Fitting a helical minibinder to a Bacillaceae hydrolase

The site on this Bacillaceae hydrolase poses a mixed chemical problem. Its largely helical surface sets nonpolar side chains, which favor burial, among charged and polar ones, which need water or a partner. A 73-residue minibinder must accommodate both kinds with two helices and their connecting loop.

Target sequence: MEQPKQSYYINIQSHEIAWDPFISDWDFKIEATDSQIADLKQLFDENYQTDWESFIRSHVPFLEYHHDPQNTEYDMRMVVIYAMLYQLGDSRTRTHIEEMGILNEDFLNRQNAQFK

Starting binder: SPDELRQLKLKATRKDIERFKRLIQLLKDLIEENKDDPKHGKFSAELSKKAIAIVEKRLAAAEAEEKELEAAN

Predicted structure:
Amino acid sequence: MEQPKQSYYINIQSHEIAWDPFISDWDFKIEATDSQIADLKQLFDENYQTDWESFIRSHVPFLEYHHDPQNTEYDMRMVVIYAMLYQLGDSRTRTHIEEMGILNEDFLNRQNAQFK
Amino acid sequence: SPDELRQLKLKATRKDIERFKRLIQLLKDLIEENKDDPKHGKFSAELSKKAIAIVEKRLAAAEAEEKELEAAN
Repeated sequence: MEQPKQSYYINIQSHEIAWDPFISDWDFKIEATDSQIADLKQLFDENYQTDWESFIRSHVPFLEYHHDPQNTEYDMRMVVIYAMLYQLGDSRTRTHIEEMGILNEDFLNRQNAQFK
Repeated sequence: SPDELRQLKLKATRKDIERFKRLIQLLKDLIEENKDDPKHGKFSAELSKKAIAIVEKRLAAAEAEEKELEAAN
């Protein structure tokens, strides 16, 4: 059964997905099915867990990490989130994502390139 | 218990595999939809190719973990 698409409003910083644009601030408007929203929400939920684990890990002294896998995962999830928003968004959303510079080498390659 | 933890990890890993496959397909659809749009095509293709490569690496790791968890059964 094909699911209908509905308008959703996304706040990236707070990881909020809202159906009503007047409830709170938002960054992007998308048209998405319930299944697509569930995928996006899962990615946001994973980011919240990663932020909490990063906070806890900062209080574990003297662990030597040559790279931080949690930050790499966070960056991966953000790239996927923005690609989904780009796919599901209108022209304004796509332009906003392009202007954010998320393809800068520091954003996408920071974790792996730093260890050479 | 160790067996209960392993089964929970296996279930979560299989769910991740399914999700990663769906995300890869969504990203491939993005490339196809924007291939002829000169204003957005380069950015869309570059973004999606990099995202696909990252997700494919995660998918391969999850599939390897699934095999390890299944072998322990």

Every structure and outcome here is computed, with nothing measured in a laboratory. Each round mutates the working design, meaning the best binder so far.

Round 1 combines R19M and L27F in helix 1. Binder R19 rests against target Q42 and forms a salt bridge with target E46, while binder L27 only grazes target A83. The predicted verdict is a greatly improved binder, and both mutations are kept.

M19 lies against target D39, Q42 and L43, and F27 against target V80, A83 and M84. Elsewhere, binder D16 gains a hydrogen bond to target Q42, and binder E33 a salt bridge to target R94. The aromatic ring plausibly fills nonpolar space that leucine hardly reaches, but this round alone cannot divide the credit.

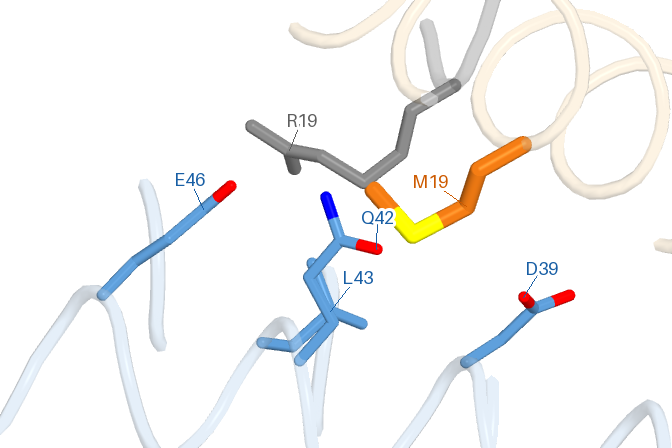
R19M, with the old side chain in gray, the new one in orange, and target D39, Q42, L43 and E46 in blue. Here and below, any dashes link polar atoms that lie close in one sampled model; the text counts only contacts that most of the models share.

Round 2 applies M19R, removing the methionine that touches target D39, Q42 and L43. The reversal leaves predicted binding essentially unchanged, so M19 stays. Arginine recovers the salt bridge with target E46 but loses L43, apparently an even trade. With position 19 separated out, the earlier gain can be assigned mainly to L27F.

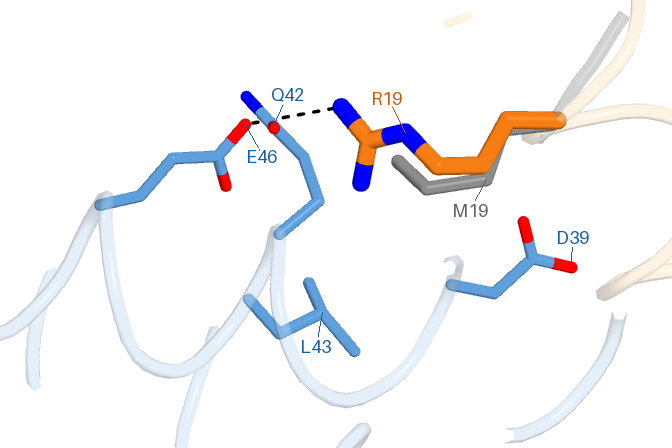
M19R beside target D39, Q42, L43 and E46.

In round 3, L30A shortens a helix 1 leucine that contacts target Y86 and Q87. Set against the working design, the variant shows superior predicted binding and takes its place.

Alanine still touches target Q87. Binder E33 and N34 now hydrogen-bond to that glutamine, and the backbone of binder H40 to target Y86, although E33 loses its salt bridge. The smaller side chain probably lets neighboring polar groups settle against the target.

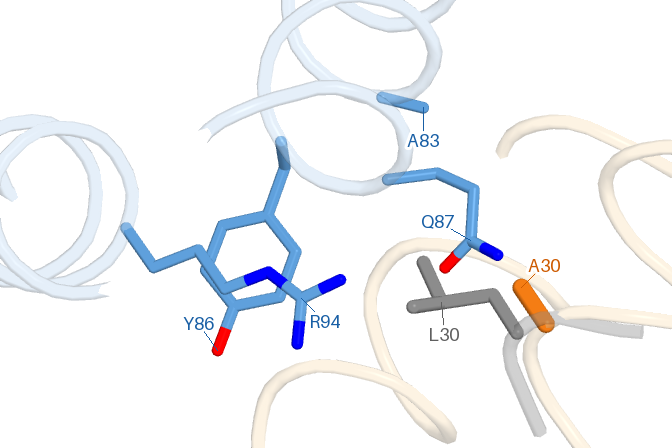
L30A with target A83, Y86, Q87 and R94.

Round 4 tests K15Y, at a lysine that just brushes target Q42. The modelled hold is neither tighter nor looser, and K15 remains. Tyrosine makes fuller contact with Q42, but binder M19 slips off target L43, which may offset it.

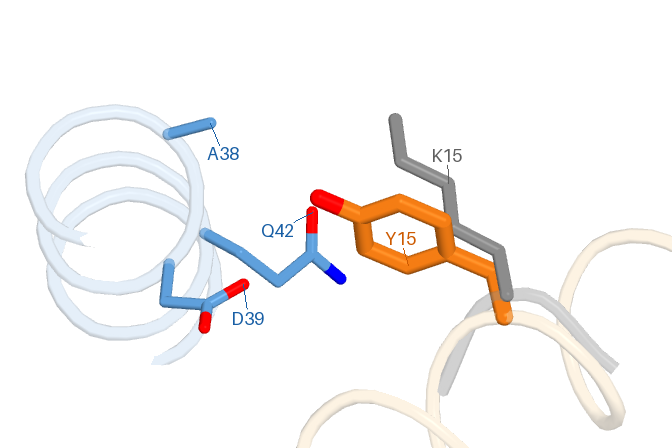
K15Y near target A38, D39 and Q42.

Round 5 makes R58Y in helix 2, where the arginine pairs with target E46 but sits near the like charge of target R77. Predicted binding remains comparable, and the mutation is dropped. Tyrosine meets target W52, I56 and M76, and helix 1 picks up target Y48 and W52. Losing the salt bridge and binder D16's hydrogen bond may cancel the benefit of this added packing.

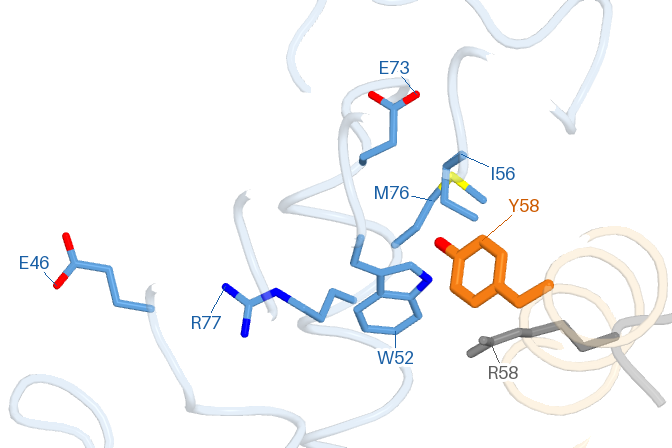
R58Y among target E46, W52, I56, E73, M76 and R77.

Round 6 pairs K39N with R58K. Binder K39, in the loop, skims target S91, T95 and E98, while binder R58 bridges to target E46. Computed binding is unaltered, and neither mutation is kept. Asparagine only grazes target E98, and the new lysine lies on target W52 and F55. Even with the charge preserved, the salt bridge disappears without evident cost, suggesting that it contributes little.

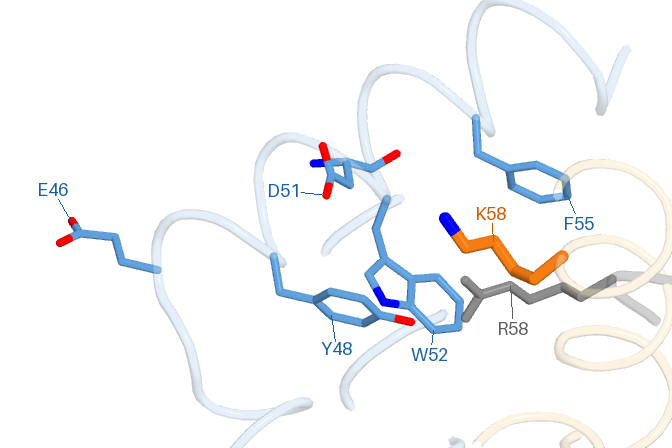
R58K with target E46, Y48, D51, W52 and F55.

Round 7 introduces K50Q, replacing a helix 2 lysine that leans on target L103. The prediction is an equivalent binder, so K50 stays. Glutamine makes only glancing contact with target V79, L103, L108 and Q111, and binder F43 loses target I97. Neither the lysine's charge nor its packing seems essential.

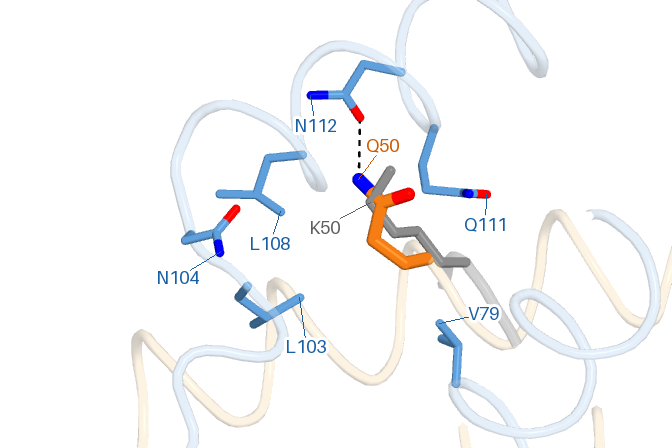
K50Q near target V79, L103, L108 and Q111.

Round 8 combines L5K and E46K. Binder L5 has no stable target contact, and the binder's own E46 rests on target L103. The pair leaves expected binding unchanged and is set aside. K5 finds no steady partner either, while K46 keeps the L103 contact, probably because lysine and glutamate both offer methylene groups to pack with.

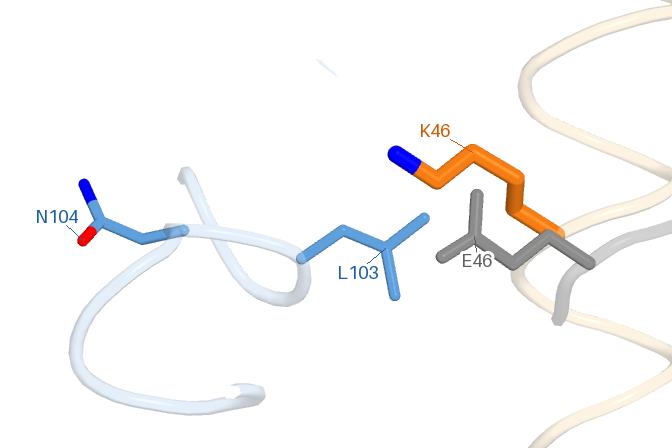
Binder E46K beside target L103 and N104.

Round 9 joins M19R to K57I. The methionine touches target D39, Q42 and L43, whereas binder K57 has no lasting contact with the target. In the prediction, this variant is indistinguishable from the working design, which stands. Arginine again trades target L43 for a salt bridge with target E46, and I57 remains unengaged. Comparison with round 2 suggests that K57I has little effect of its own.

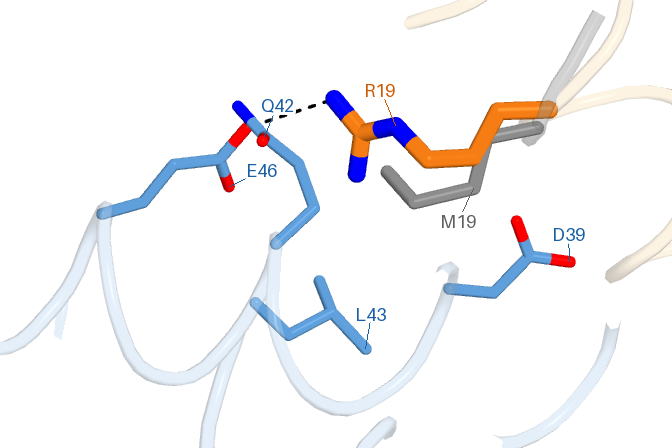
M19R with target D39, Q42, L43 and E46.

In round 10 the mutation is K50V, again removing the lysine that lies on target L103. The computed hold neither tightens nor loosens, and valine is not adopted. It scarcely reaches target V79 and L108. With both polar and nonpolar replacements tolerated, position 50 looks peripheral.

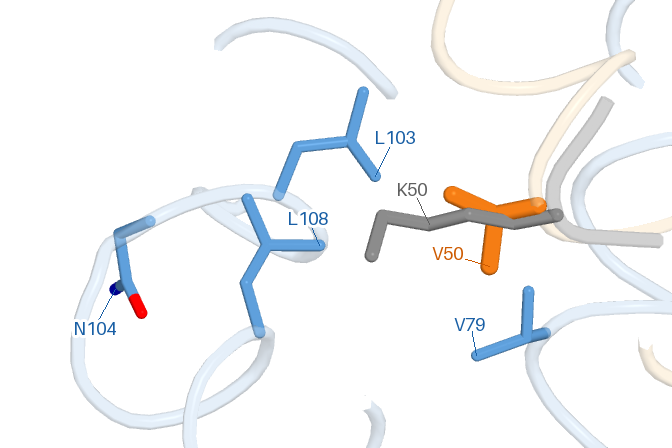
K50V near target V79, L103, N104 and L108.

Round 11 makes F27I and V55L together. Binder F27 covers target V80, A83 and M84, and binder V55 meets the same V80 from helix 2. Predicted binding deteriorates, so both mutations are rejected.

Isoleucine retains only target A83, while L55 still touches V80, and binder L23 loses target L43. Uncovering the nonpolar patch is the likeliest cause, consistent with the poor reach of leucine at position 27. A contribution from V55L cannot be excluded, however.

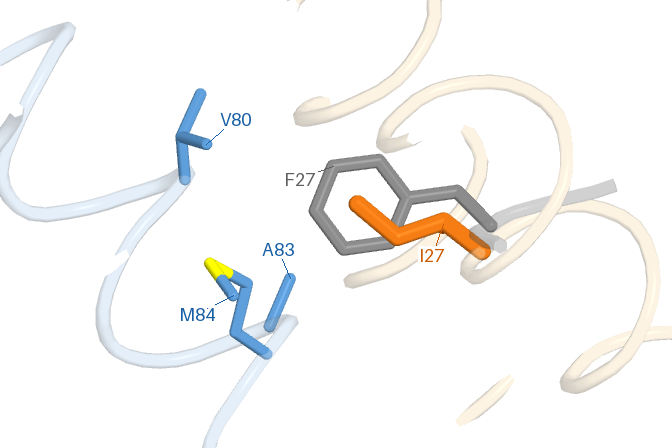
F27I with target V80, A83 and M84.

Round 12 tries D3E near the binder's amino terminus, where aspartate has no steady contact with the target. The computation gives unaltered binding, and D3 is retained. Glutamate is also out of reach, which probably explains the result, although binder K50 picks up target L108 elsewhere.

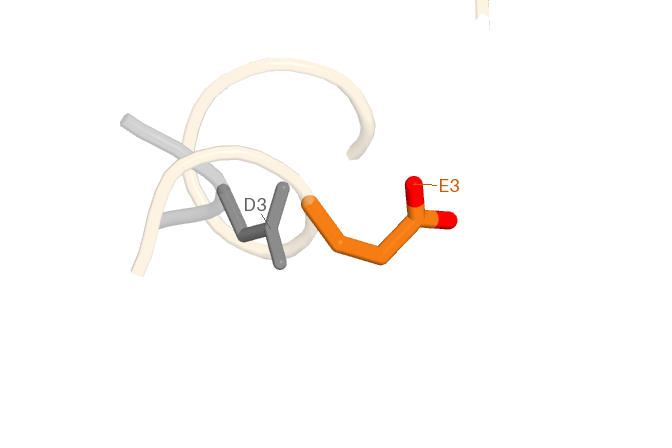
D3E, with no target residue close enough to be drawn.

Round 13 tests R58M, removing the arginine that pairs with target E46 near target R77. The predicted verdict is an equivalent binder, and R58 stays. Methionine nestles against target M76 and R77, while binder H40 loses a hydrogen bond to target Y86. Since aromatic, charged and aliphatic side chains fare alike, position 58 appears permissive.

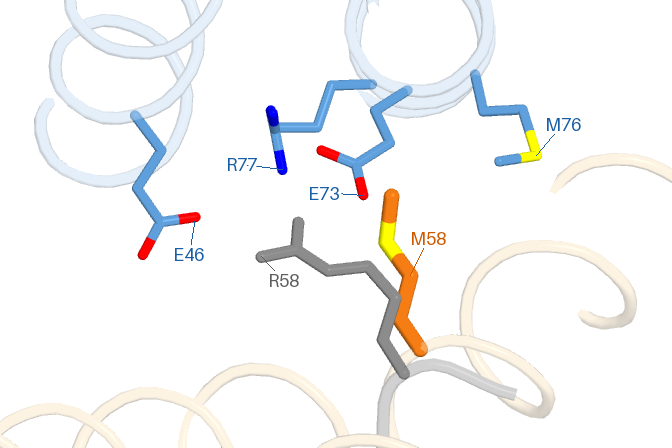
R58M among target E46, E73, M76 and R77.

In round 14, D16E lengthens an aspartate that hydrogen-bonds to target Q42 near the negative charge of target E46. This leaves modelled binding unchanged and is not kept. Glutamate loses the hydrogen bond and remains near the like charge. The bond may be worth little because water can satisfy the same groups.

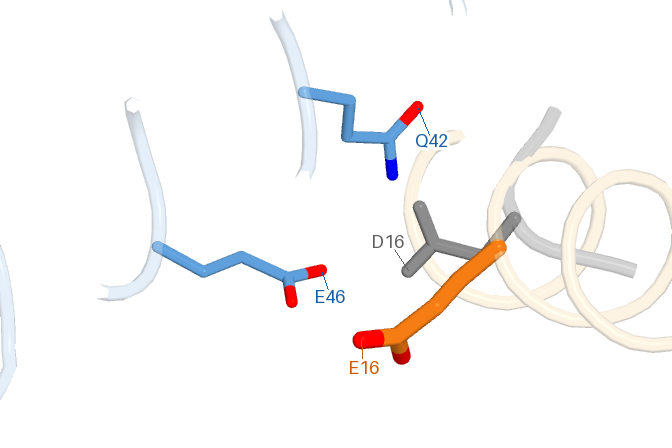
D16E beside target Q42 and E46.

Round 15 alters the loop with K39Y and H40Y. Binder K39 lightly touches target S91, T95 and E98. Binder H40 hydrogen-bonds to target Y86, S91 and E98 and leans on target R94. Against the working design, predicted binding is indistinguishable, and the loop stays as it was.

Y39 merely brushes target E98, while Y40 lies against target Y86, S91 and R94 without the histidine's hydrogen bonds. Broader packing may compensate for the lost polar contacts.

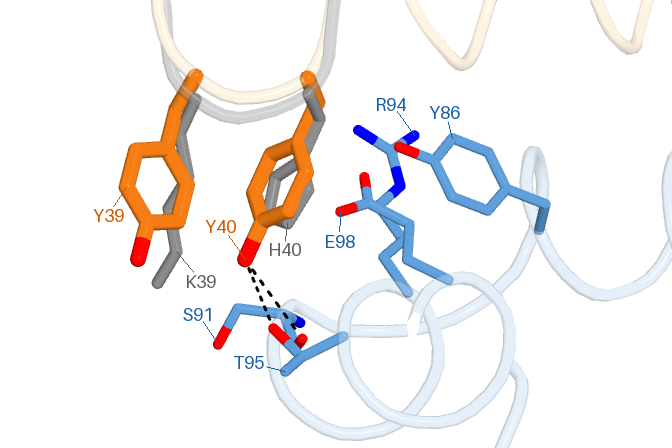
H40Y and K39Y with target Y86, S91, R94, T95 and E98.

Round 16 makes N34L, replacing an asparagine that hydrogen-bonds to target Q87 and R94. The expected hold is neither tighter nor looser, so N34 remains. Leucine rests on target R94, and binder M19 and L23 both lose target L43. The asparagine's bond to Q87 is therefore unlikely to explain the benefit of L30A by itself.

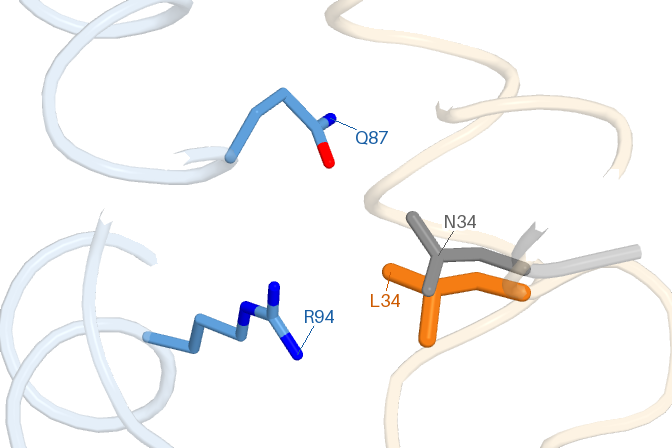
N34L beside target Q87 and R94.

Round 17 applies E46K alone, at the binder glutamate that touches target L103. Predicted binding remains comparable, and the glutamate is kept. Lysine preserves the contact, as in round 8, so the sign of the charge seems unimportant here.

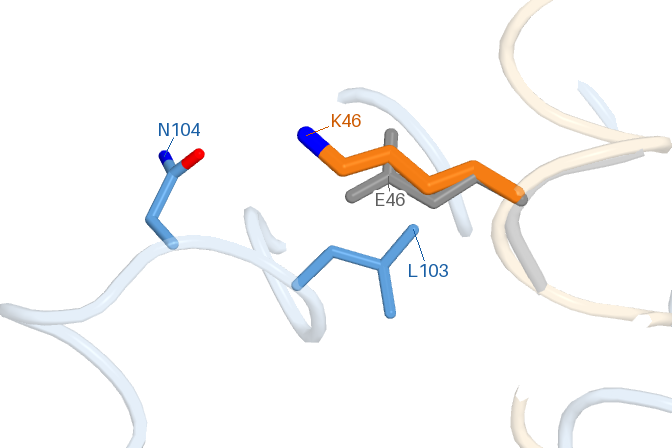
Binder E46K with target L103 and N104.

The best design overall is the working design from round 3, carrying R19M, L27F and L30A. It is predicted to bind far better than the start, and its interface is modelled with confidence.

Final binder: SPDELRQLKLKATRKDIEMFKRLIQLFKDAIEENKDDPKHGKFSAELSKKAIAIVEKRLAAAEAEEKELEAAN

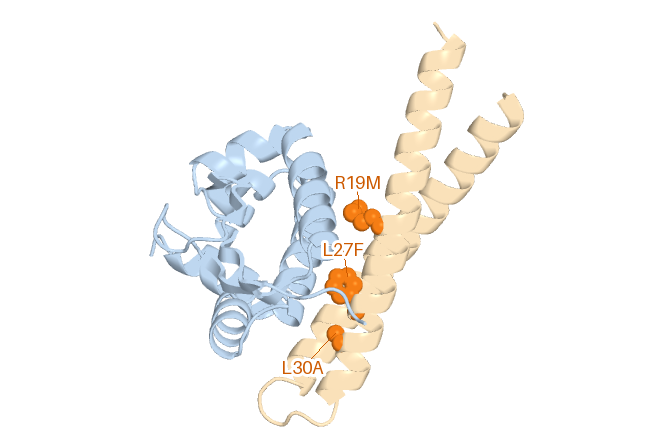
The whole final complex, with the target pale blue, the binder pale orange, and the side chains that differ from the start as orange spheres.

Against this target, the predictions favor bulk in one place and room in another. Binder position 27 does best with phenylalanine, whose ring spans target V80, A83 and M84. Position 30 does better with a small alanine beside target Q87. Binder L23, F43, L47, I54 and V55 supply further nonpolar packing, and binder R22 pairs with target D39, though none of these is tested individually.

Binder position 19 accepts methionine or arginine, and positions 15, 16, 34, 39, 40, 46, 50 and 58 tolerate the replacements tried without predicted gain. The choices to avoid are leucine at 27 or 30 and, probably, isoleucine at 27, which is disfavored at least in combination with V55L.